# Nanobody variants against a Flavobacterium cupin

The target was a cupin, or possibly one domain of it, from an unclassified Flavobacterium. The site lay mostly on β-strands, with some neighbouring loop residues.

Target sequence: MQTVVHTAKLLRNEKEVPKSIAHIIIEIVEYVPHSIARKTIIENENNSLTAVSFDEGEIFCEKTTEYDTYIQVIDGNADLTMGKKDIKLKLGESIIIPENTLFCFIANEPFKVTITIIKNSI

Starting nanobody (VHH): EVQLVESGGGLVQPGGSLRLSCAASDYDIGKLLVGWYRQAPGKGREFVAAIDTDGDTVYADSVKGRFTISRDNSKNTVYLQMNSLRAEDTAVYYCAAKREGAYTFDYWGQGTQVTVSS

Predicted structure:
């Protein structure tokens, strides 16, 4: 029996994108084989906006803690499972994942999202 | 270092049930987000179910209503109860875990075979 080697690889670039320059959103992060790649767009103590790419077969599960998470698909199609729901998000679609919610993305095909977290609601 | 060992796989008839176990050693499974994944020959890895440290669960659409993930921290074990099994559930099942705050699942078991004959 041949064992499949599972290597989840996260490639992070924490340097913010340059200010005062227009960016093509889907080019901020690239697909990397067998990897999840993450690029910070803008971040401070209370908020973050990142671009994340998922190669086919990658799985990401996380529980939002005390703040909502906004996710927008910028390339491809994303399969999202949260709570009791399965949701397919197409390019240009977005969703707010409530605080304290376990969610998983499953990359049945490559996709890119932006992820926005706002910690201190007004 | 976290070590995970799956057990409970086997051969079962369509409509049957199996319970898979994922036992952790050298770490408190209560501090881990644990998931079950499966891979059939020639297919990509497929998410099955996950359970977090608070006991909240998520399931893939293909198994919803038939599979139940649970945890028993006193036995340092996570379970996958699989009911109403179908031929398409045939796969090697892996448990995997990540610590809170980690981005990726860094700990994987060796897998246990589930075969549903039809």
């Amino acid at each position: 029996m041949q064992t499949v080697v599972h290597t989840a690889k996260l490639l992070r670039n924490e340097k913010e994108v340059p200010k005062s320059i227009a960016h093509i959103i889907i080019e901020i992060v690239e697909y990397v084989p067998h990897s999840i790649a993450r690029k910070t767009i803008i971040e401070n103590e209370n908020n973050s906006l990142t671009a994340v790419s998922f190669d086919e077969g990658e799985i990401f599960c996380e529980k939002t803690t005390e703040y909502d998470t906004y996710i927008q698909v910028i390339d491809g199609n994303a399969d999202l499972t949260m709570g009791k729901k399965d949701i397919k998000l197409k390019l240009g679609e977005s969703i707010i994942i409530p605080e304290n919610t376990l969610f998983c993305f499953i990359a049945n095909e490559p996709f890119k999202v932006t992820i926005t977290i706002i910690k201190n609601s007004i | 270092e976290v070590q995970l060992v799956e057990s409970g796989g086997g051969l079962v008839q369509p409509g049957g049930s199996l319970r898979l176990s994922c036992a952790a050693s050298d770490y408190d499974i209560g501090k881990l987000l644990v998931g079950w994944y499966r891979q059939a020959p020639g297919k990509g890895r497929e998410f099955v179910a996950a359970i977090d440290t608070d006991g909240d669960t998520v399931y893939a659409d293909s198994v919803k209503g038939r599979f139940t993930i649970s945890r028993d921290n006193s036995k340092n074990t996570v379970y996958l109860q699989m009911n109403s099994l179908r031929a398409e559930d045939t796969a090697v099942y892996y448990c995997a875990a990540k610590r809170e705050g980690a981005y990726t699942f860094d700990y994987w078991g060796q897998g246990t075979q589930v075969t549903v004959s039809s």

All structures and outcomes here are model predictions, and none was tested experimentally. Numbering runs sequentially along each chain rather than by an antibody scheme, and mutations always refer to the binder. Each variant was compared with the working design, the best one so far. At first this was the starting nanobody, which could not be placed reliably on the target.

## Variant 1: V58N and F105H

V58N in CDR2 with F105H in CDR3 likely disfavored complex formation. Both mutations exchanged a hydrophobic side chain for a more polar one. Neither design had a dependable pose, so contacts could not explain the result, and the pair was dropped.

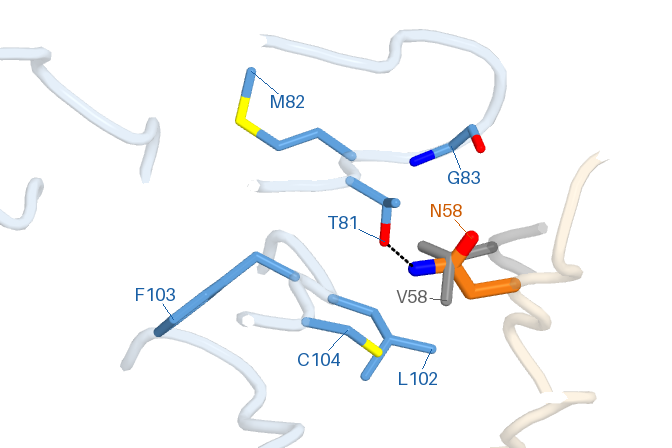
V58N near target T81, L102 and C104, with the old side chain in gray, the new one in orange and target residues in blue. Only one of the repeated predictions is pictured each time, with dashes for its possible hydrogen bonds; the text goes by what most predictions agree on, which may be fewer bonds.

## Variant 2: D56S and A102G

With D56S and A102G applied, binding was presumably reduced. CDR2 lost a negative charge, and CDR3 gained a flexible glycine. The binding position remained uncertain, which left the cause open. Neither mutation was kept.

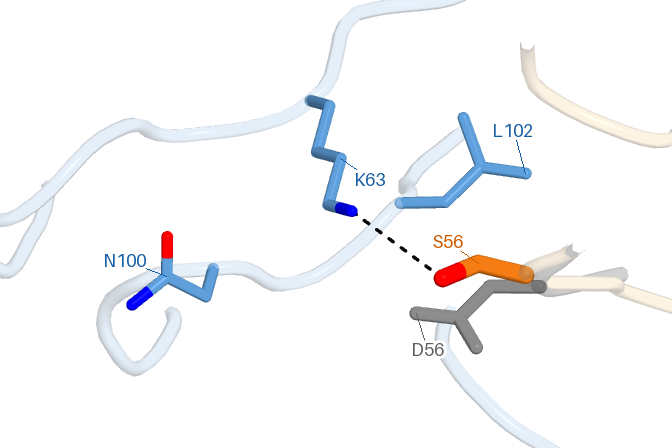
D56S with target K63, N100 and L102.

## Variant 3: Y59F and K98R

For Y59F with K98R, the predicted call was reduced binding. These were conservative changes, removing a hydroxyl in CDR2 and swapping one positive group for another in CDR3. There was still no credible interface to interpret, and the starting sequence stayed.

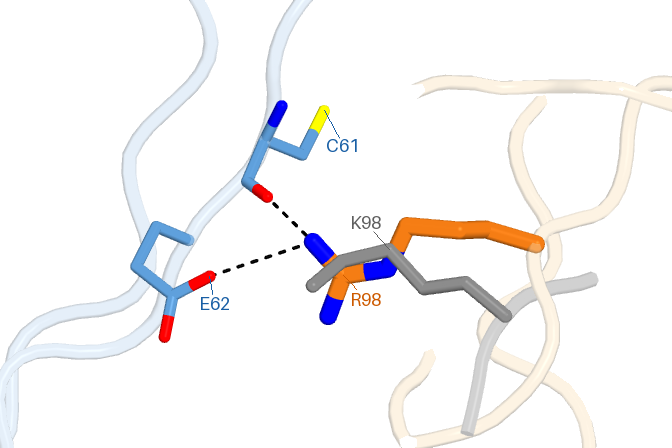
K98R beside target C61 and E62.

## Variant 4: V58R and Y103P

Under V58R and Y103P, affinity probably decreased. A long, charged side chain replaced a CDR2 valine, while a backbone-restricting proline replaced a CDR3 aromatic ring. Without a settled pose, no contact could be blamed. Both were set aside.

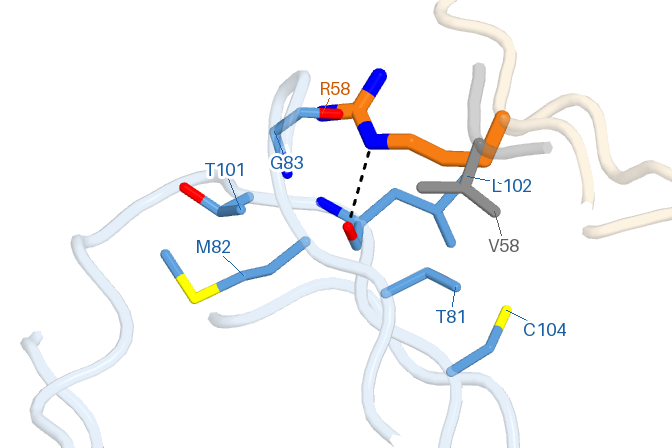
V58R near target T81, M82, L102 and C104.

## Variant 5: D52Q and Y59H

Together, D52Q and Y59H lowered the predicted affinity. These CDR2 mutations neutralized an acid and made an aromatic residue smaller. Placement on the target was again too uncertain to show why, and the working design did not change.

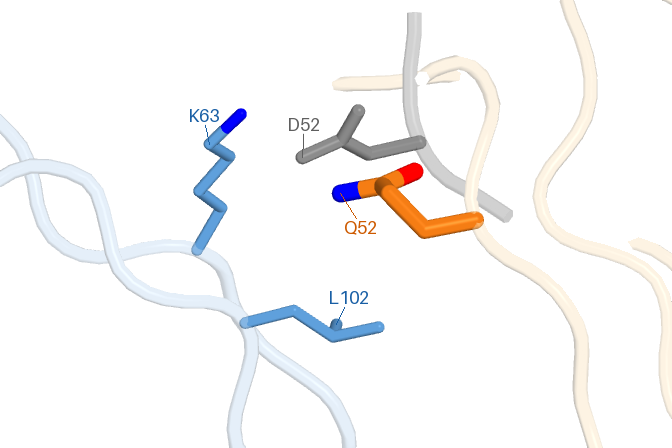
D52Q with target K63 and L102.

## Variant 6: A50V and E100R

A50V with E100R likely favored complex formation, and by a large margin. A credible pose appeared for the first time. The binder's V50, in CDR2, rested against target C61 and L102, a nonpolar spot suited to valine. Its R100, in CDR3, only grazed the target stretch from E62 to T65.

Valine may have filled space that alanine left open, and the charge reversal may have relieved repulsion from target E62. Their shares could not be separated, and both entered the working design.

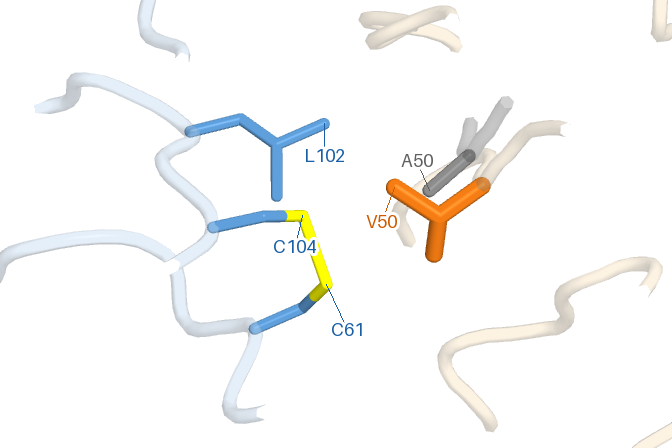
A50V among target C61, L102 and C104.

## Variant 7: T104Y and F105A

Once T104Y and F105A were applied in CDR3, binding was presumably enhanced. The binder's T104 had only brushed target A8 and I36. Tyrosine lay against target H6, A8, L10, S35 and I36 and hydrogen-bonded to the I36 backbone. Meanwhile, trimming binder F105 gave up its contact with target C61.

The tyrosine's wider reach plausibly outweighed that loss, although the smaller neighbour may also have helped the loop settle. Both mutations were carried forward.

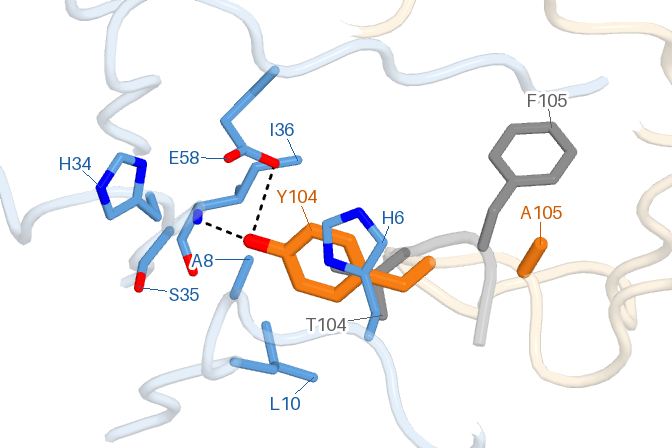
T104Y and F105A with target H6, A8, L10, S35 and I36.

## Variant 8: V50L and Y103L

The prediction for V50L with Y103L was weaker binding. Leucine at binder position 50 met target C61 and L102, just as valine had. At binder position 103, leucine kept tyrosine's contacts with target L10, I36 and F60 but lost the packing and hydrogen bond with R38.

The framework also suffered: binder Y37 left target I59, and binder F47 left target C104 and I106. The missing polar bond, or a shift caused by the longer residue at position 50, could have been responsible. The pair was dropped.

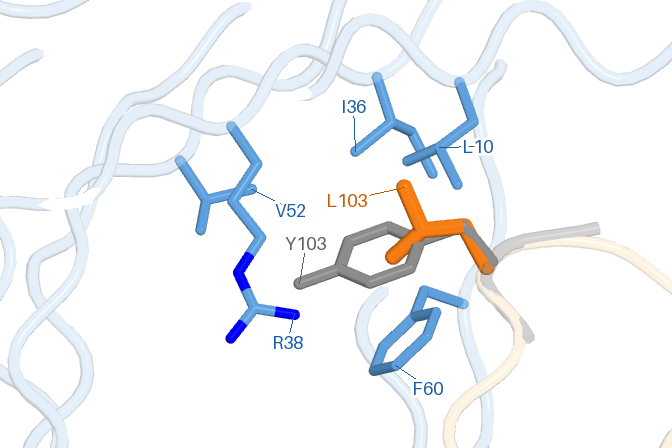
Y103L with target L10, I36, R38 and F60.

## Variant 9: D52S and Y104F

With D52S and Y104F, affinity probably fell. The binder's D52 had touched target L102 and formed a salt bridge with target K63, and serine kept only the L102 contact. Phenylalanine at binder position 104 touched only target L10, losing tyrosine's broader footprint and its hydrogen bond to the target I36 backbone.

Binder L33 gained contact with target C61, but binder R100 lost its bond to the target K63 backbone. The loss of polar anchors in both loops seemed a reasonable explanation. The working design stayed.

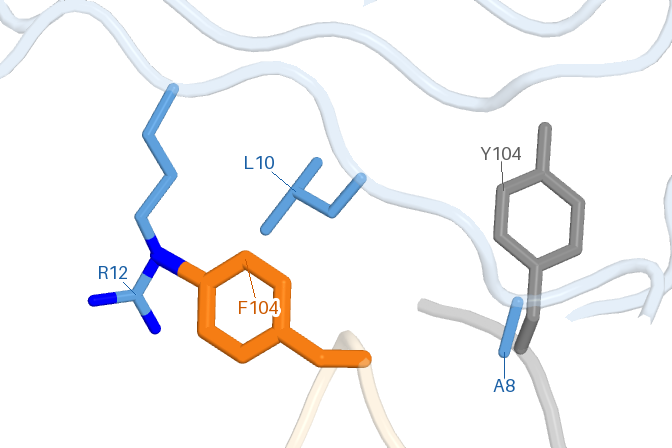
Y104F near target A8, L10 and R12, with the old binder laid onto the new pose.

## Variant 10: D54Y and R100I

D54Y and R100I lowered the modelled affinity sharply. The binder's D54, in CDR2, had formed a salt bridge with target K63, and its R100 had by now made hydrogen bonds to the backbone of target K63 and T64. Tyrosine and isoleucine both leaned on that lysine but made none of these bonds.

New contacts from binder L33 to target C61 and L102 did not make up the difference. This part of the target appeared to need polar partners more than bulk, and neither mutation was kept.

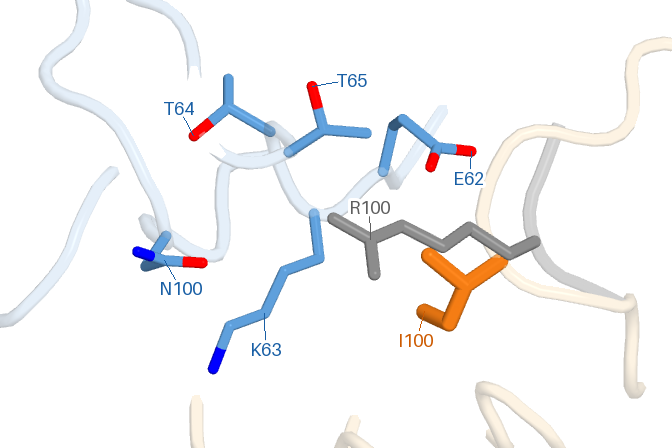
R100I beside target E62, K63, T64 and T65.

## Variant 11: V50A and R100E

V50A with R100E likely disfavored complex formation to a large degree. Restoring these starting residues removed valine's packing on target C61 and L102 and arginine's backbone bonds to target K63 and T64. No reliable pose remained, so T104Y and F105A seemed unable to hold the complex without the earlier pair. The reversions were discarded.

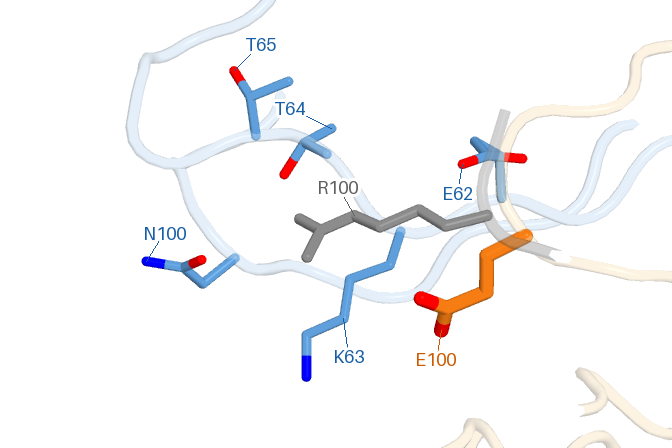
R100E with target E62, K63, T64 and T65.

## Variant 12: V50A and V58I

After V50A and V58I, binding was presumably reduced. Alanine lost target C61 and only skimmed target L102. At binder position 58, isoleucine kept target T81 and L102, lost C104 and reached M82, G83 and F103.

Elsewhere, binder L33 gained target C61 and L102, and binder R45 bonded to the target G57 backbone. However, binder F47 left target I59, binder D56 left target L102, and binder K64 lost a salt bridge with target D86. The pair was dropped. A pose did survive with A50 here, which suggested that R100E had contributed to the previous variant's collapse.

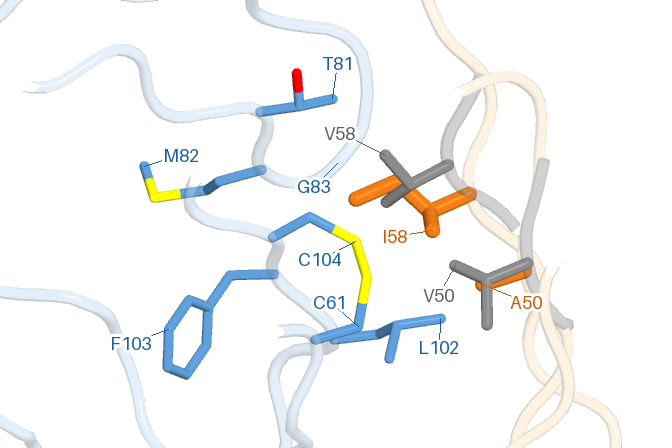
V58I and V50A with target C61, T81, M82, G83, L102, F103 and C104.

## Variant 13: D52I and D54Y

The predicted call on D52I with D54Y was much weaker binding. Both CDR2 aspartates had formed salt bridges with target K63, and binder D52 had also touched target L102. With bulky, uncharged replacements, the binder could no longer be placed with confidence. Loss of charge pairing was a likely cause, though crowding was also possible. The aspartates stayed.

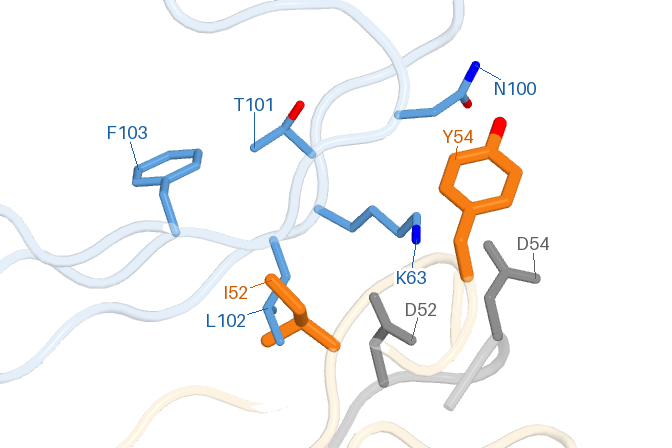
D54Y and D52I near target K63 and L102, with the variant laid onto the earlier design's pose.

## Variant 14: G101A and Y103T

Under G101A and Y103T, affinity probably dropped steeply. The backbone of binder G101 had hydrogen-bonded to target E62, while binder Y103 had covered target L10, I36, R38 and F60 and bonded to R38. The variant had no dependable pose. Alanine may have hindered a loop shape open to glycine, and threonine was probably too short to stand in for the ring. Both were set aside.

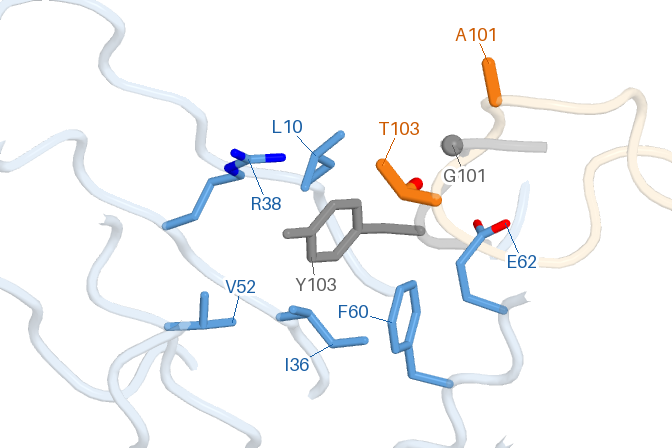
Y103T and G101A near target L10, I36, R38, F60 and E62, with the variant laid onto the earlier design's pose.

## Variant 15: D52Y and V58M

D52Y and V58M greatly lowered the predicted affinity and left the pose unresolved. Tyrosine removed an acid that had paired with target K63. Methionine put a longer, flexible chain where valine had fitted against target T81, L102 and C104. Either could have disturbed CDR2, and the working design was retained.

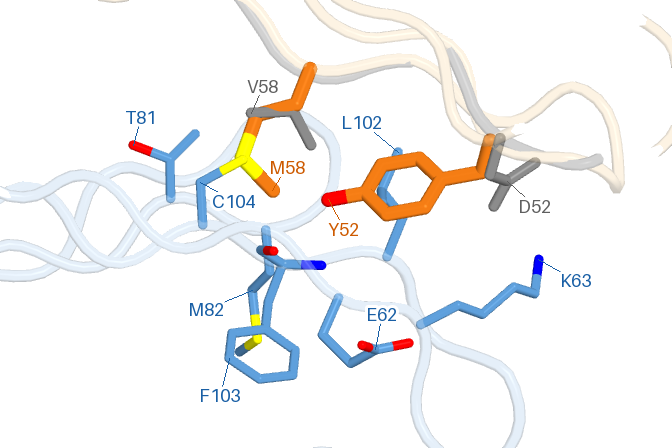
V58M and D52Y near target K63, T81, L102 and C104, with the variant laid onto the earlier design's pose.

## Variant 16: V50I and D56R

V50I with D56R likely disfavored complex formation strongly. The binder's D56 had formed a salt bridge with target K63 and touched target L102, so arginine brought positive charge to a spot that had held an acid. Isoleucine added bulk where valine had met target C61 and L102. No trustworthy pose remained to distinguish repulsion from crowding, and both were dropped.

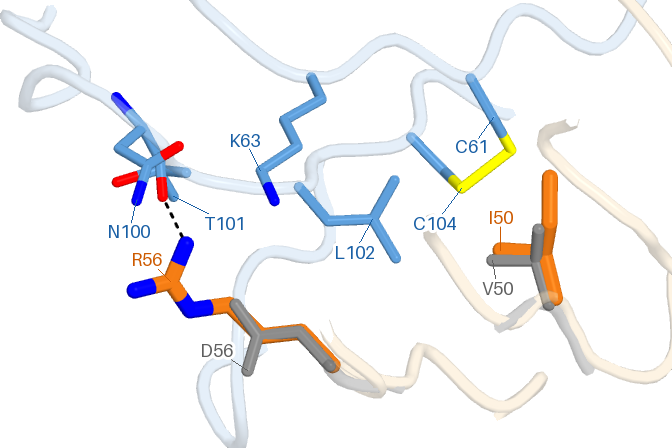
D56R and V50I with target C61, K63, L102 and C104.

## Variant 17: D56R and R100I

With D56R and R100I applied, binding was presumably reduced. The binder's R56 still touched target L102 and gained a hydrogen bond to the target N100 backbone, but the salt bridge to target K63 gave way to a close approach of like charges. The binder's I100 touched that lysine without arginine's backbone bonds.

The pair was not kept. Its penalty was milder than when D56R came with V50I or R100I with D54Y, hinting that those partner mutations had carried costs of their own.

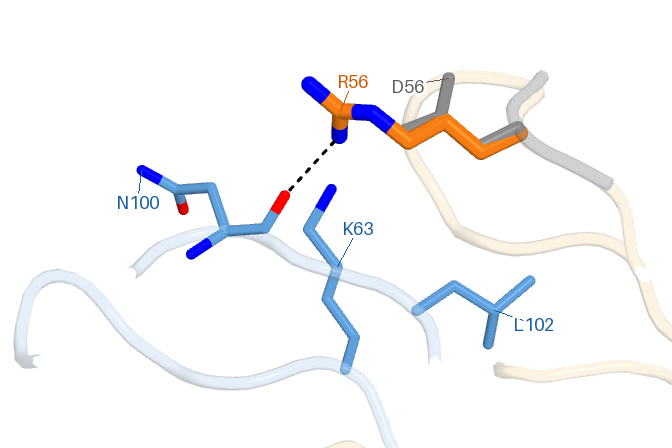
D56R beside target K63, N100 and L102.

## Variant 18: L33I and A102Y

For L33I with A102Y, the predicted call was enhanced binding. In CDR1, isoleucine touched target E62 as leucine had. In CDR3, alanine had only grazed target F60 and E62, whereas tyrosine packed against both and extended to target F103, I115 and I117. Filling this largely hydrophobic patch was the likeliest source of the gain, though it was not tested alone.

Binder V50 picked up target C104 as binder V58 lost it. Binder Y103 traded target R38 for R12, and binder K98 lost a hydrogen bond to the target C61 backbone. Both mutations were adopted.

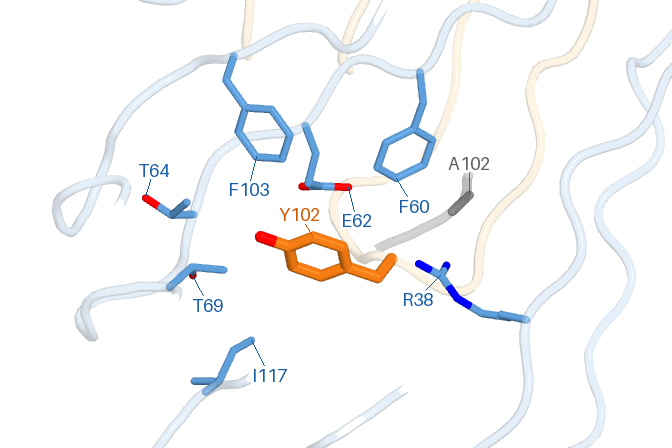
A102Y among target F60, E62, F103, I115 and I117, with the old binder laid onto the new pose.

## The overall best design

The best design carried L33I, A50V, E100R, A102Y, T104Y and F105A. It was predicted to bind far better than the start, with moderate confidence in the interface.

Final sequence: EVQLVESGGGLVQPGGSLRLSCAASDYDIGKLIVGWYRQAPGKGREFVAVIDTDGDTVYADSVKGRFTISRDNSKNTVYLQMNSLRAEDTAVYYCAAKRRGYYYADYWGQGTQVTVSS

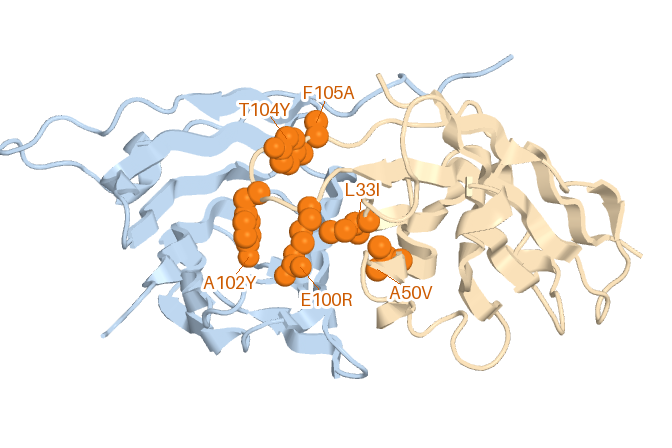
The whole final complex, with the target in pale blue, the binder in pale orange and side chains that differ from the start as orange spheres.

## What this target wants from a binder

The predictions favored a binder that paired charges along the target stretch from E58 to T64 and covered the hydrophobic surface beside it. Binder D52, D54 and D56 formed salt bridges with target K63, binder K98 with target E62, and binder R45 with target E58. Binder R100 bonded to the target T64 backbone, and the backbone of binder G101 to target E62.

For packing, the models preferred compact valines at binder positions 50 and 58, over target C61, T81, L102 and C104, supported by framework Y37 and F47 around target I59. In CDR3 they favored tyrosine at position 102, against target F60, F103, I115 and I117. Tyrosines at binder positions 103 and 104 also did better than the alternatives tried, but their roles were less secure: in the final model Y103 touched only target R12, and Y104 was not among the clear contacts.

The changes to avoid, on these predictions, were neutral or positive replacements for the acids facing target K63, acidic or hydrophobic residues at binder position 100, and larger side chains at binder positions 50 and 58. Because every variant changed two residues, these preferences remain inferences from paired mutations.